The target was a SnoaL-like domain-containing protein from Mycobacteriales, possibly represented by a single domain.

Target sequence: MNATTTVAALLDAENVRDLRAMEQLLDPAVTFEMPFAPGGDMSVTGRDQLLALLSDSLDAENGTFVDWRLDVSALYETSTPGVVFAEYAAEAVTRFGMTYRQAYVARFSVRGGSVTWWREWFNPEPLAAVMSETA

Its binding site ran from a loop at P38–D41, along a strand at M42–T45, to a helix bearing Q49, A52, L53 and D56. It also took in loop residues N62, T64 and F96 and the C-terminal stretch around M131. The binder was an 81-residue minibinder.

Starting design: MKEEIKRAFDEILEEVEKKFSPEDVGKLNIKFLGFMFRKMIRKGMSLEEAKEKMLKIVEKIAEEIKRTGKPFSYDLFRKFV

Here is the predicted structure of the unmutated complex.
């Protein structure tokens, strides 16, 4: 499976919140980064930790978001083998009824059909609003 | 309830500020920690239990950041939950 196909499959799995499918596409030592996370740069090391974060966000019963959709508008091969950029957007509703709309640019490294590095850049303000919902 | 939860988290930070310098507290991701505090309560933990548990977690994270010089991360939170 080439790098672009691997990334497309991962984002497709996220779109339908299939965390088991995502697990199969993530390297055990994957690094996930959110440089613009509200409150400061945030990183996650390891597949189990990343799946825990994704579950906290997307799990049907306990996740923050109850109506999650991801639209991938572009995937870009790069001159560096195994490195792919993507543009995608989320539209979602939180468990307490807040609309979440977000746009992402992300960089992926892929090796052997698995994502080894996922760096996601996004506007912090929409996520900050979700994180402050009790106010 | 929302004001009680906010006040409880502010009290957690006040306790942490008694033990750690402003520089050390400034290395914490307060927004993330507050969000996770609210999730503990929403998942059914009492306010008193959540406050006690989150205080211990925040203190351990602050100690680890100070000891190692590593930045705040999701990994550190998970380590002490």
């Amino acid at each position: 499976m080439n790098a672009t196909t691997t990334v497309a499959a991962l984002l497709d799995a996220e779109n339908v919140r299939d965390l088991r499918a995502m697990e199969q596409l993530l390297d055990p030592a994957v690094t996930f980064e959110m440089p613009f996370a509200p409150g400061g740069d945030m990183s996650v090391t390891g597949r189990d930790q990343l799946l825990a974060l994704l579950s906290d966000s997307l799990d049907a019963e306990n996740g923050t978001f109850v109506d999650w959709r991801l639209d991938v508008s572009a995937l870009y091969e790069t001159s560096t083998p195994g490195v792919v950029f993507a543009e995608y957007a989320a539209e979602a509703v939180t468990r307490f009824g807040m609309t979440y709309r977000q746009a992402y640019v992300a960089r992926f490294s892929v090796r052997g059909g698995s994502v080894t590095w996922w760096r996601e850049w996004f506007n912090p303000e929409p996520l900050a609003a979700v994180m402050s919902e009790t106010a | 309830m929302k004001e009680e939860i906010k006040r409880a988290f502010d009290e957690i930070l006040e306790e942490v500020e008694k033990k750690f310098s402003p520089e050390d507290v400034g290395k914490l991701n307060i927004k993330f920690l507050g969000f996770m505090f609210r999730k503990m309560i929403r998942k059914g933990m009492s306010l008193e239990e959540a406050k006690e548990k989150m205080l211990k977690i925040v203190e351990k994270i602050a100690e680890e950041i100070k000891r190692t010089g590593k930045p705040f991360s999701y990994d550190l939170f998970r380590k002490f939950v």

All structures and outcomes were predictions, with no affinity measurements behind them. Each trial was compared with its parent, the best design up to that point, beginning with the starting design.

## Trial 1

Variant F32M + R42Y + D75R had much lower predicted affinity than the parent. In the parent, binder F32 and R42, on helix 3, lay against target M42 and F96 respectively, while D75, on helix 5, hydrogen-bonded to target T45. The variant could not be placed reliably, so the loss could not be traced to one contact.

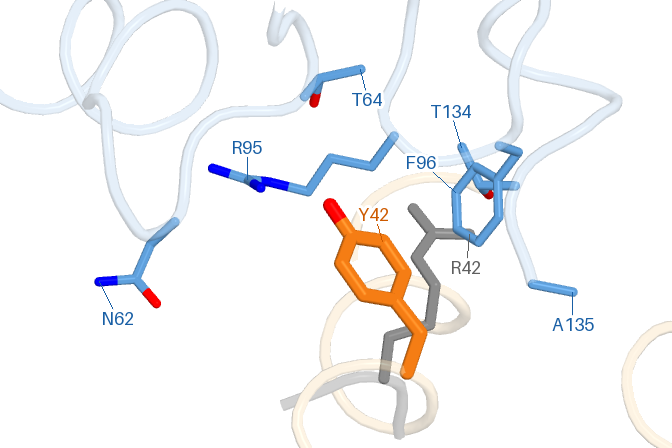
R42Y near target F96, T64 and T134, with the old side chain gray, the new one orange and target residues blue. Only one of the repeated predictions is pictured each time, with dashes for its possible hydrogen bonds; the text goes by what most predictions agree on, which may be fewer bonds.

## Trial 2

Per the model, K39E + F72M + D75Q probably impaired recognition severely. Binder K39, on helix 3, had hydrogen-bonded to target T64 and the D56 backbone, and loop residue F72 had rested on target M42. No dependable pose emerged. Glutamate cannot donate lysine's hydrogen bonds and might have been repelled by target D56.

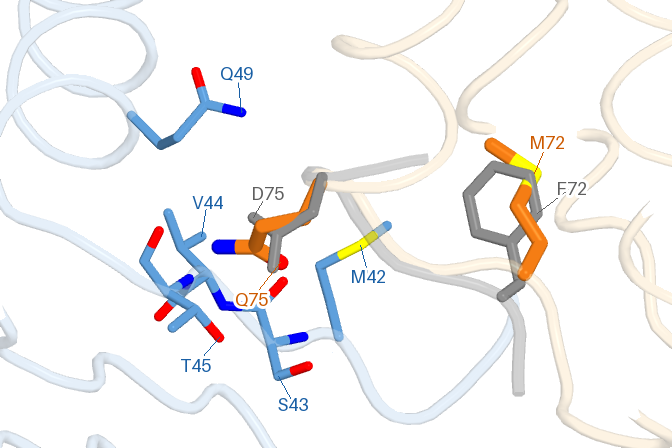
D75Q and F72M beside target M42–T45 and Q49, with the variant overlaid on the parent's pose.

## Trial 3

F32I + K39H + D75N gave a much worse predicted binder, with an uncertain placement. Isoleucine removed the aromatic face that had met target M42, and histidine may have fallen short of target D56 and T64. Their effects could not be separated from that of the neutral amide introduced beside target T45.

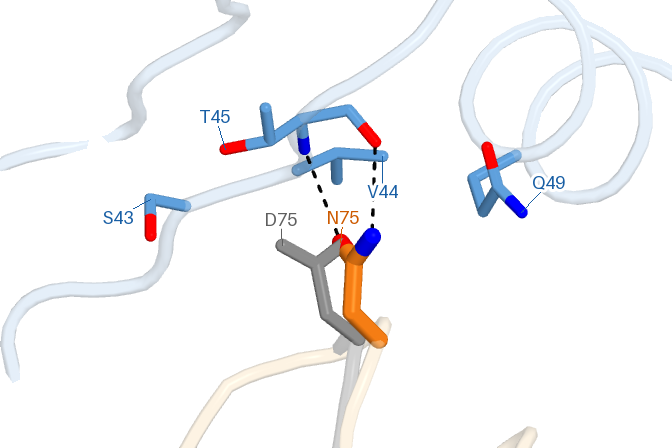
D75N beside target V44, T45 and Q49.

## Trial 4

For K2V + K31R + Y74R, predicted affinity fell far below the parent's, and no convincing complex formed. Binder K2, on helix 1, had touched target T134, and K31, on helix 3, had contacted target P38, A128, M131 and S132. Binder Y74, on helix 5, had formed a backbone hydrogen bond with target S43, lain against V44, A52 and L53, and hydrogen-bonded to the L53 backbone. That nonpolar patch seemed a poor setting for arginine.

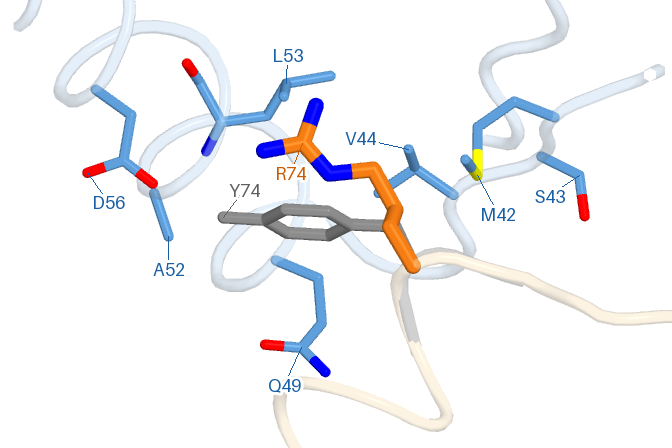
Y74R near target V44, A52 and L53, superimposed on the parent's pose.

## Trial 5

The model suggested that F35K + K43P + D75L greatly weakened recognition. Binder F35, on helix 3, had covered target M131, whereas K43 only grazed target D56 and N62. No reliable pose remained. Lysine brought charge to a hydrophobic contact, proline could have distorted helix 3, and leucine offered target T45 no side-chain hydrogen bond.

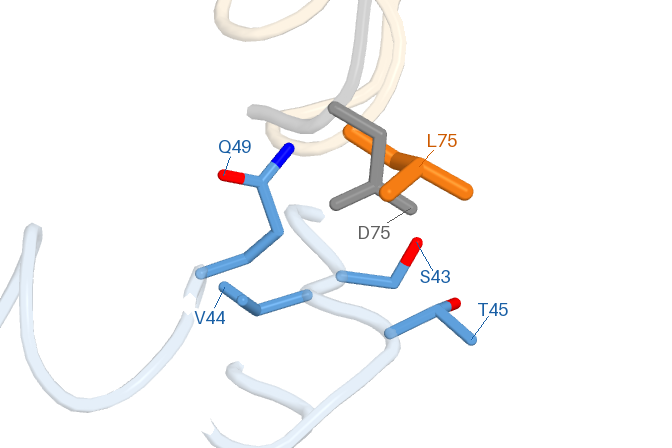
D75L beside target V44 and T45, overlaid on the parent's pose.

## Trial 6

K39N + K43H + R78S was predicted to be a far poorer binder. Binder N39 lost both of the lysine's hydrogen bonds, and H43 merely brushed target N62. On helix 5, S78 kept a hydrogen bond to target Q49 but lost arginine's packing against Q49 and A52. Binder K31 and Y74 also shed contacts, suggesting that the shorter side chains had loosened the wider interface.

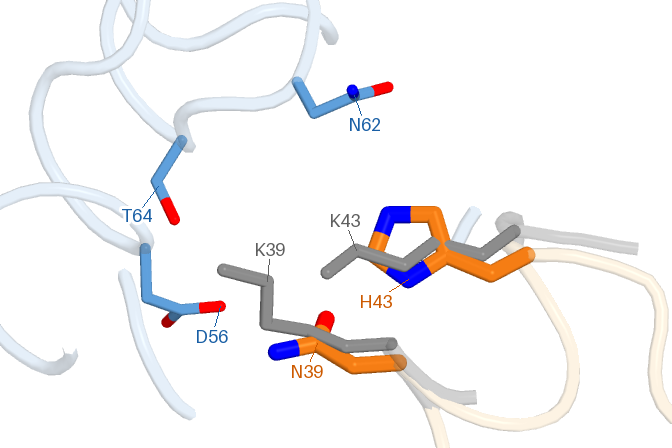
K39N and K43H facing target D56, N62 and T64.

## Trial 7

Variant F35L + R42K + R78H showed much lower computed affinity, and its position on the target was unresolved. Leucine preserved hydrophobicity opposite target M131 and lysine preserved charge opposite target F96, but histidine shortened the reach toward target Q49 and A52. Side-chain shape may therefore have mattered as well as chemical class.

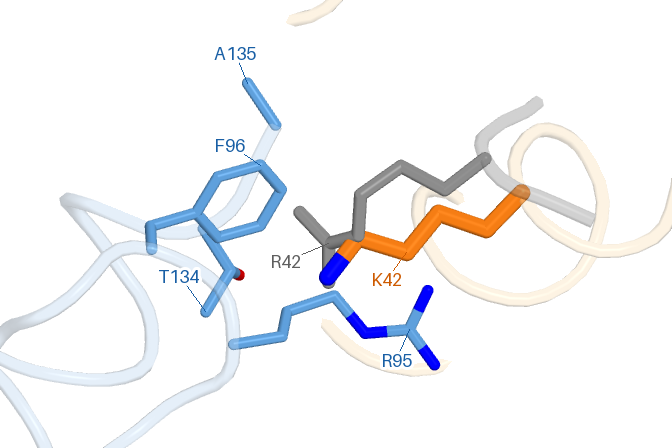
R42K near target R95, F96 and T134.

## Trial 8

According to the model, K39M + S73T + R78E probably damaged recognition badly. The binder adopted a different pose, with M39 against target L75 and E78 against target M1, while loop position 73 lost its faint contact with target M42 and S43. Removing two positive, hydrogen-bonding side chains may have released it from its original position.

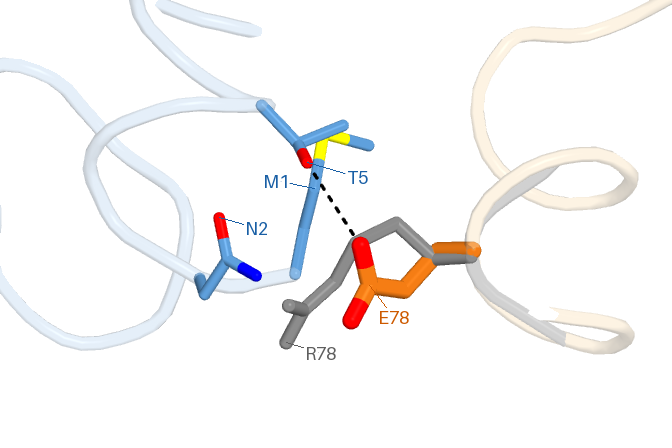
R78E near target M1, N2 and T5, with the parent binder overlaid on the new pose.

## Trial 9

I57V + S73T + D75S yielded a worse predicted binder. Binder position 57, on helix 4, stayed clear of the target, and position 73 remained marginal. S75 kept the hydrogen bond to the target T45 backbone but lost aspartate's other bond to T45 and its packing on V44 and T45. A new contact between binder N29 and target M42 apparently did not compensate.

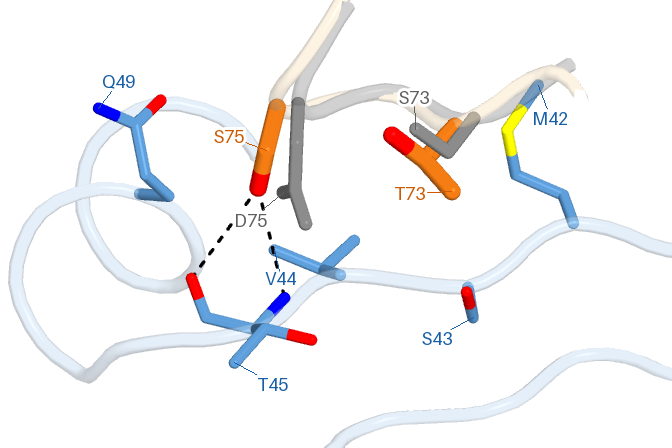
D75S and S73T along target M42–T45.

## Trial 10

Predicted affinity for F35D + F72W + R78A was far lower than for the parent, with no trustworthy pose. Aspartate put a charge where the binder had met target M131, tryptophan added bulk at target M42, and alanine removed the side chain that had reached target Q49 and A52. Any of these could have contributed.

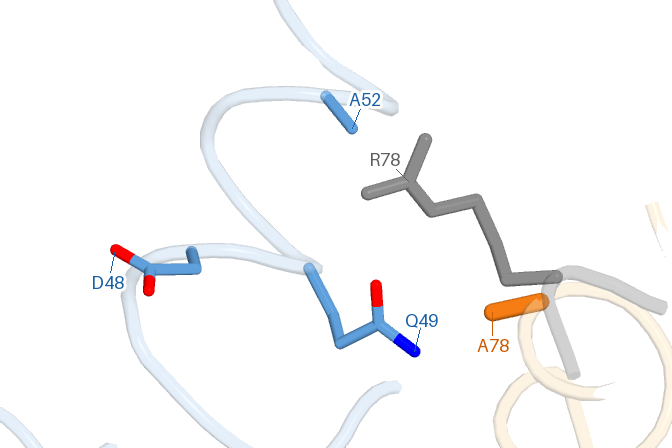
R78A opposite target D48, Q49 and A52, superimposed on the parent's pose.

## Trial 11

Per the model, K31E + P71K + D75N probably enhanced recognition. Binder loop position 71, previously without steady contact, now formed a salt bridge with target D41. E31 lay against target P38 and G39, giving up A128, M131 and S132. N75 retained the target T45 backbone bond and packed against T45 and Q49, while binder K2 left target T134. The salt bridge was a plausible source of the gain, though it was not tested alone. This variant became the parent.

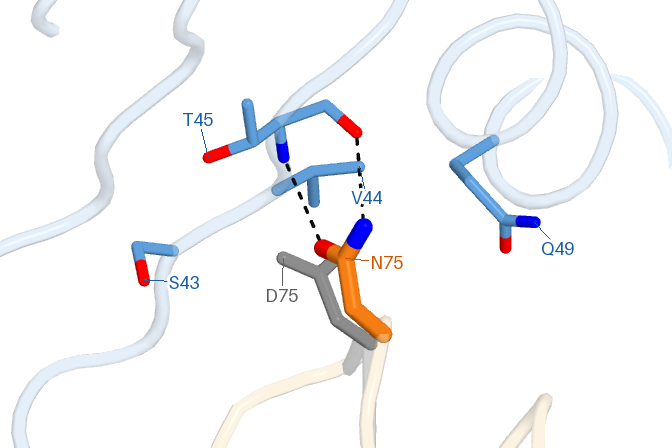
D75N alongside target V44, T45 and Q49.

## Trial 12

K43R + K60G + R78M left predicted binding about the same. Binder R43 gained a salt bridge to target D56 and a hydrogen bond to the N62 backbone. M78 still touched target Q49 but lost the hydrogen bond and the A52 contact, and binder Y74 lost its A52 contact and L53 hydrogen bond. Binder position 60, on helix 4, stayed off the interface. Gains and losses may have cancelled, and the parent was retained.

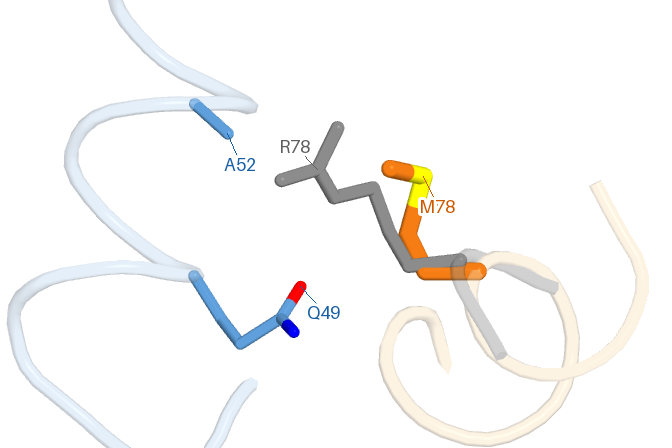
R78M opposite target Q49 and A52.

## Trial 13

Variant F35V + F72Y + Y74Q had sharply lower predicted affinity and could not be positioned with confidence. Valine offered target M131 less surface, tyrosine added a hydroxyl near target M42, and glutamine removed the ring that had covered target V44, A52 and L53. All three plausibly eroded hydrophobic packing.

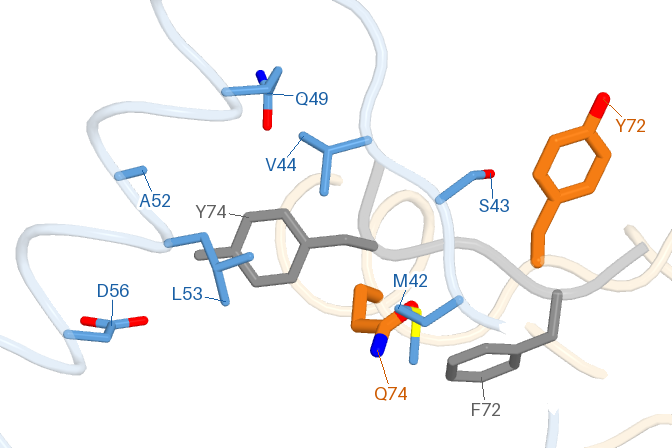
Y74Q and F72Y near target M42, V44, A52 and L53, overlaid on the parent's pose.

## Trial 14

The model indicated that K2H + S73A + R78M probably impaired recognition. Binder H2 reached target T134 and A73 remained peripheral, but M78 scarcely met target Q49, and binder Y74 again lost target A52. Methionine appeared to replace arginine incompletely, this time without a new salt bridge to offset it.

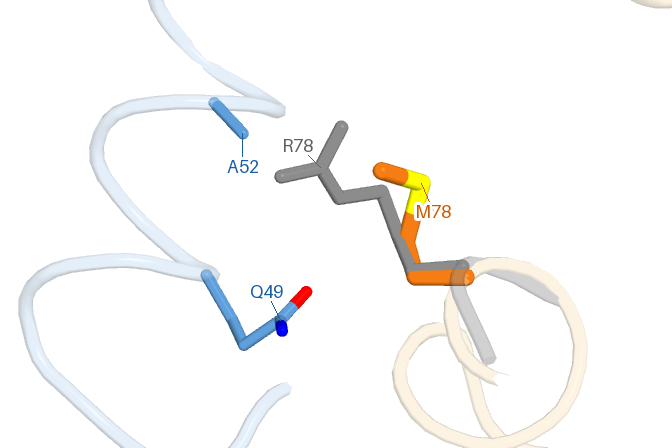
R78M near target Q49 and A52.

## Trial 15

P22E + K43R + V81Q produced a better predicted binder. Neither binder position 22, on helix 2, nor terminal position 81 made steady target contact. R43 turned a glancing contact into a salt bridge with target D56 and a hydrogen bond to the N62 backbone, and binder K2 regained target T134. Arginine's long reach and multiple hydrogen-bond donors offered the most direct explanation, although the distant changes could have contributed. All three were carried into the new parent.

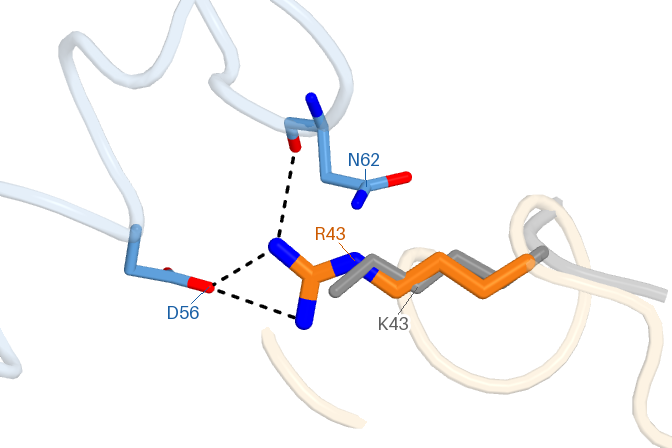
K43R facing target D56 and N62.

## Trial 16

With E31P + R43K + N75D, computed affinity was lower than the parent's. Binder P31 kept the contacts with target P38 and G39, and D75 recovered packing on target V44 and a second hydrogen bond to T45. K43, however, lost both the target D56 salt bridge and the N62 bond. This supported a role for arginine, although proline might also have disturbed helix 3.

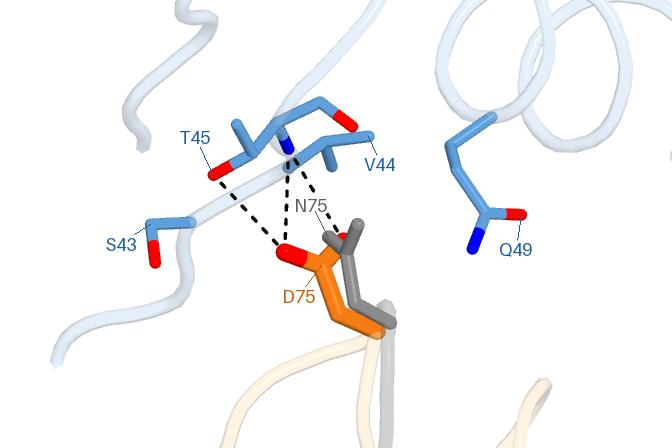
N75D beside target V44 and T45.

## Trial 17

Per the model, N29F + R38A + F72H probably weakened recognition greatly, leaving no credible pose. Binder loop residue N29 had touched target G39 and M42 and hydrogen-bonded to the G40 backbone. Binder R38, on helix 3, had bonded to the target M131 backbone and lain against S132 and T134. Neither replacement could supply a side-chain hydrogen bond, and histidine made the contact with target M42 more polar.

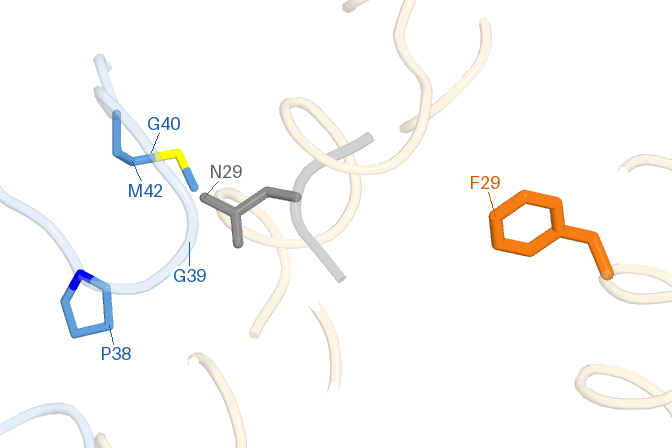
N29F near target P38–G40 and M42, superimposed on the parent's pose.

## Trial 18

E31Y + N75D + R78K gave a far worse predicted binder. Binder Y31 exchanged target G39 for A128, and D75 again gained contacts with target V44 and T45. K78 touched target Q49 but lost the hydrogen bond and the A52 contact, and binder Y74 also lost target A52. Positive charge alone seemed insufficient at position 78, though these contacts did not fully explain so large a drop.

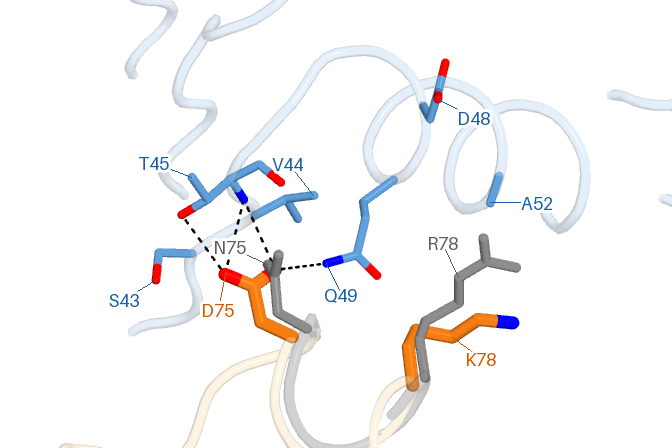
N75D and R78K beside target V44, T45, Q49 and A52.

## The resulting design

The best design came from trial 15 and carried P22E + K31E + K43R + P71K + D75N + V81Q. It was predicted to bind far better than the starting design, with a confidently modelled interface.

Final design: MKEEIKRAFDEILEEVEKKFSEEDVGKLNIEFLGFMFRKMIRRGMSLEEAKEKMLKIVEKIAEEIKRTGKKFSYNLFRKFQ

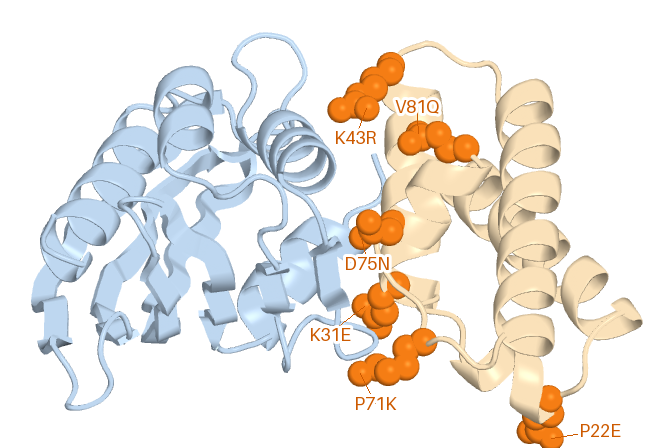
The final complex, with the target pale blue, the binder pale orange and side chains that differed from the start as orange spheres.

Because changes were always made in groups, preferences at single positions remained inferences. The predictions favored an aromatic core on the binder: F32 and F72 against target M42, F35 against target M131, and Y74 over target V44, A52 and L53. Every variant that altered one of these lost a reliable pose.

Around that core, they favored long, basic side chains: binder K39 and R43 at target D56, K71 at target D41, R38 at the target M131 backbone, R42 against target F96, and R78 across target Q49 and A52. Binder N29 and N75 supplied compact hydrogen-bonding groups for the target backbone at G40 and T45, and E31 was accommodated beside target P38 and G39.

The predictions argued against replacing the aromatic residues, shortening or neutralizing binder K39, and substituting binder R78, even with lysine. Extra contacts at binder position 75 did not by themselves signal a better design.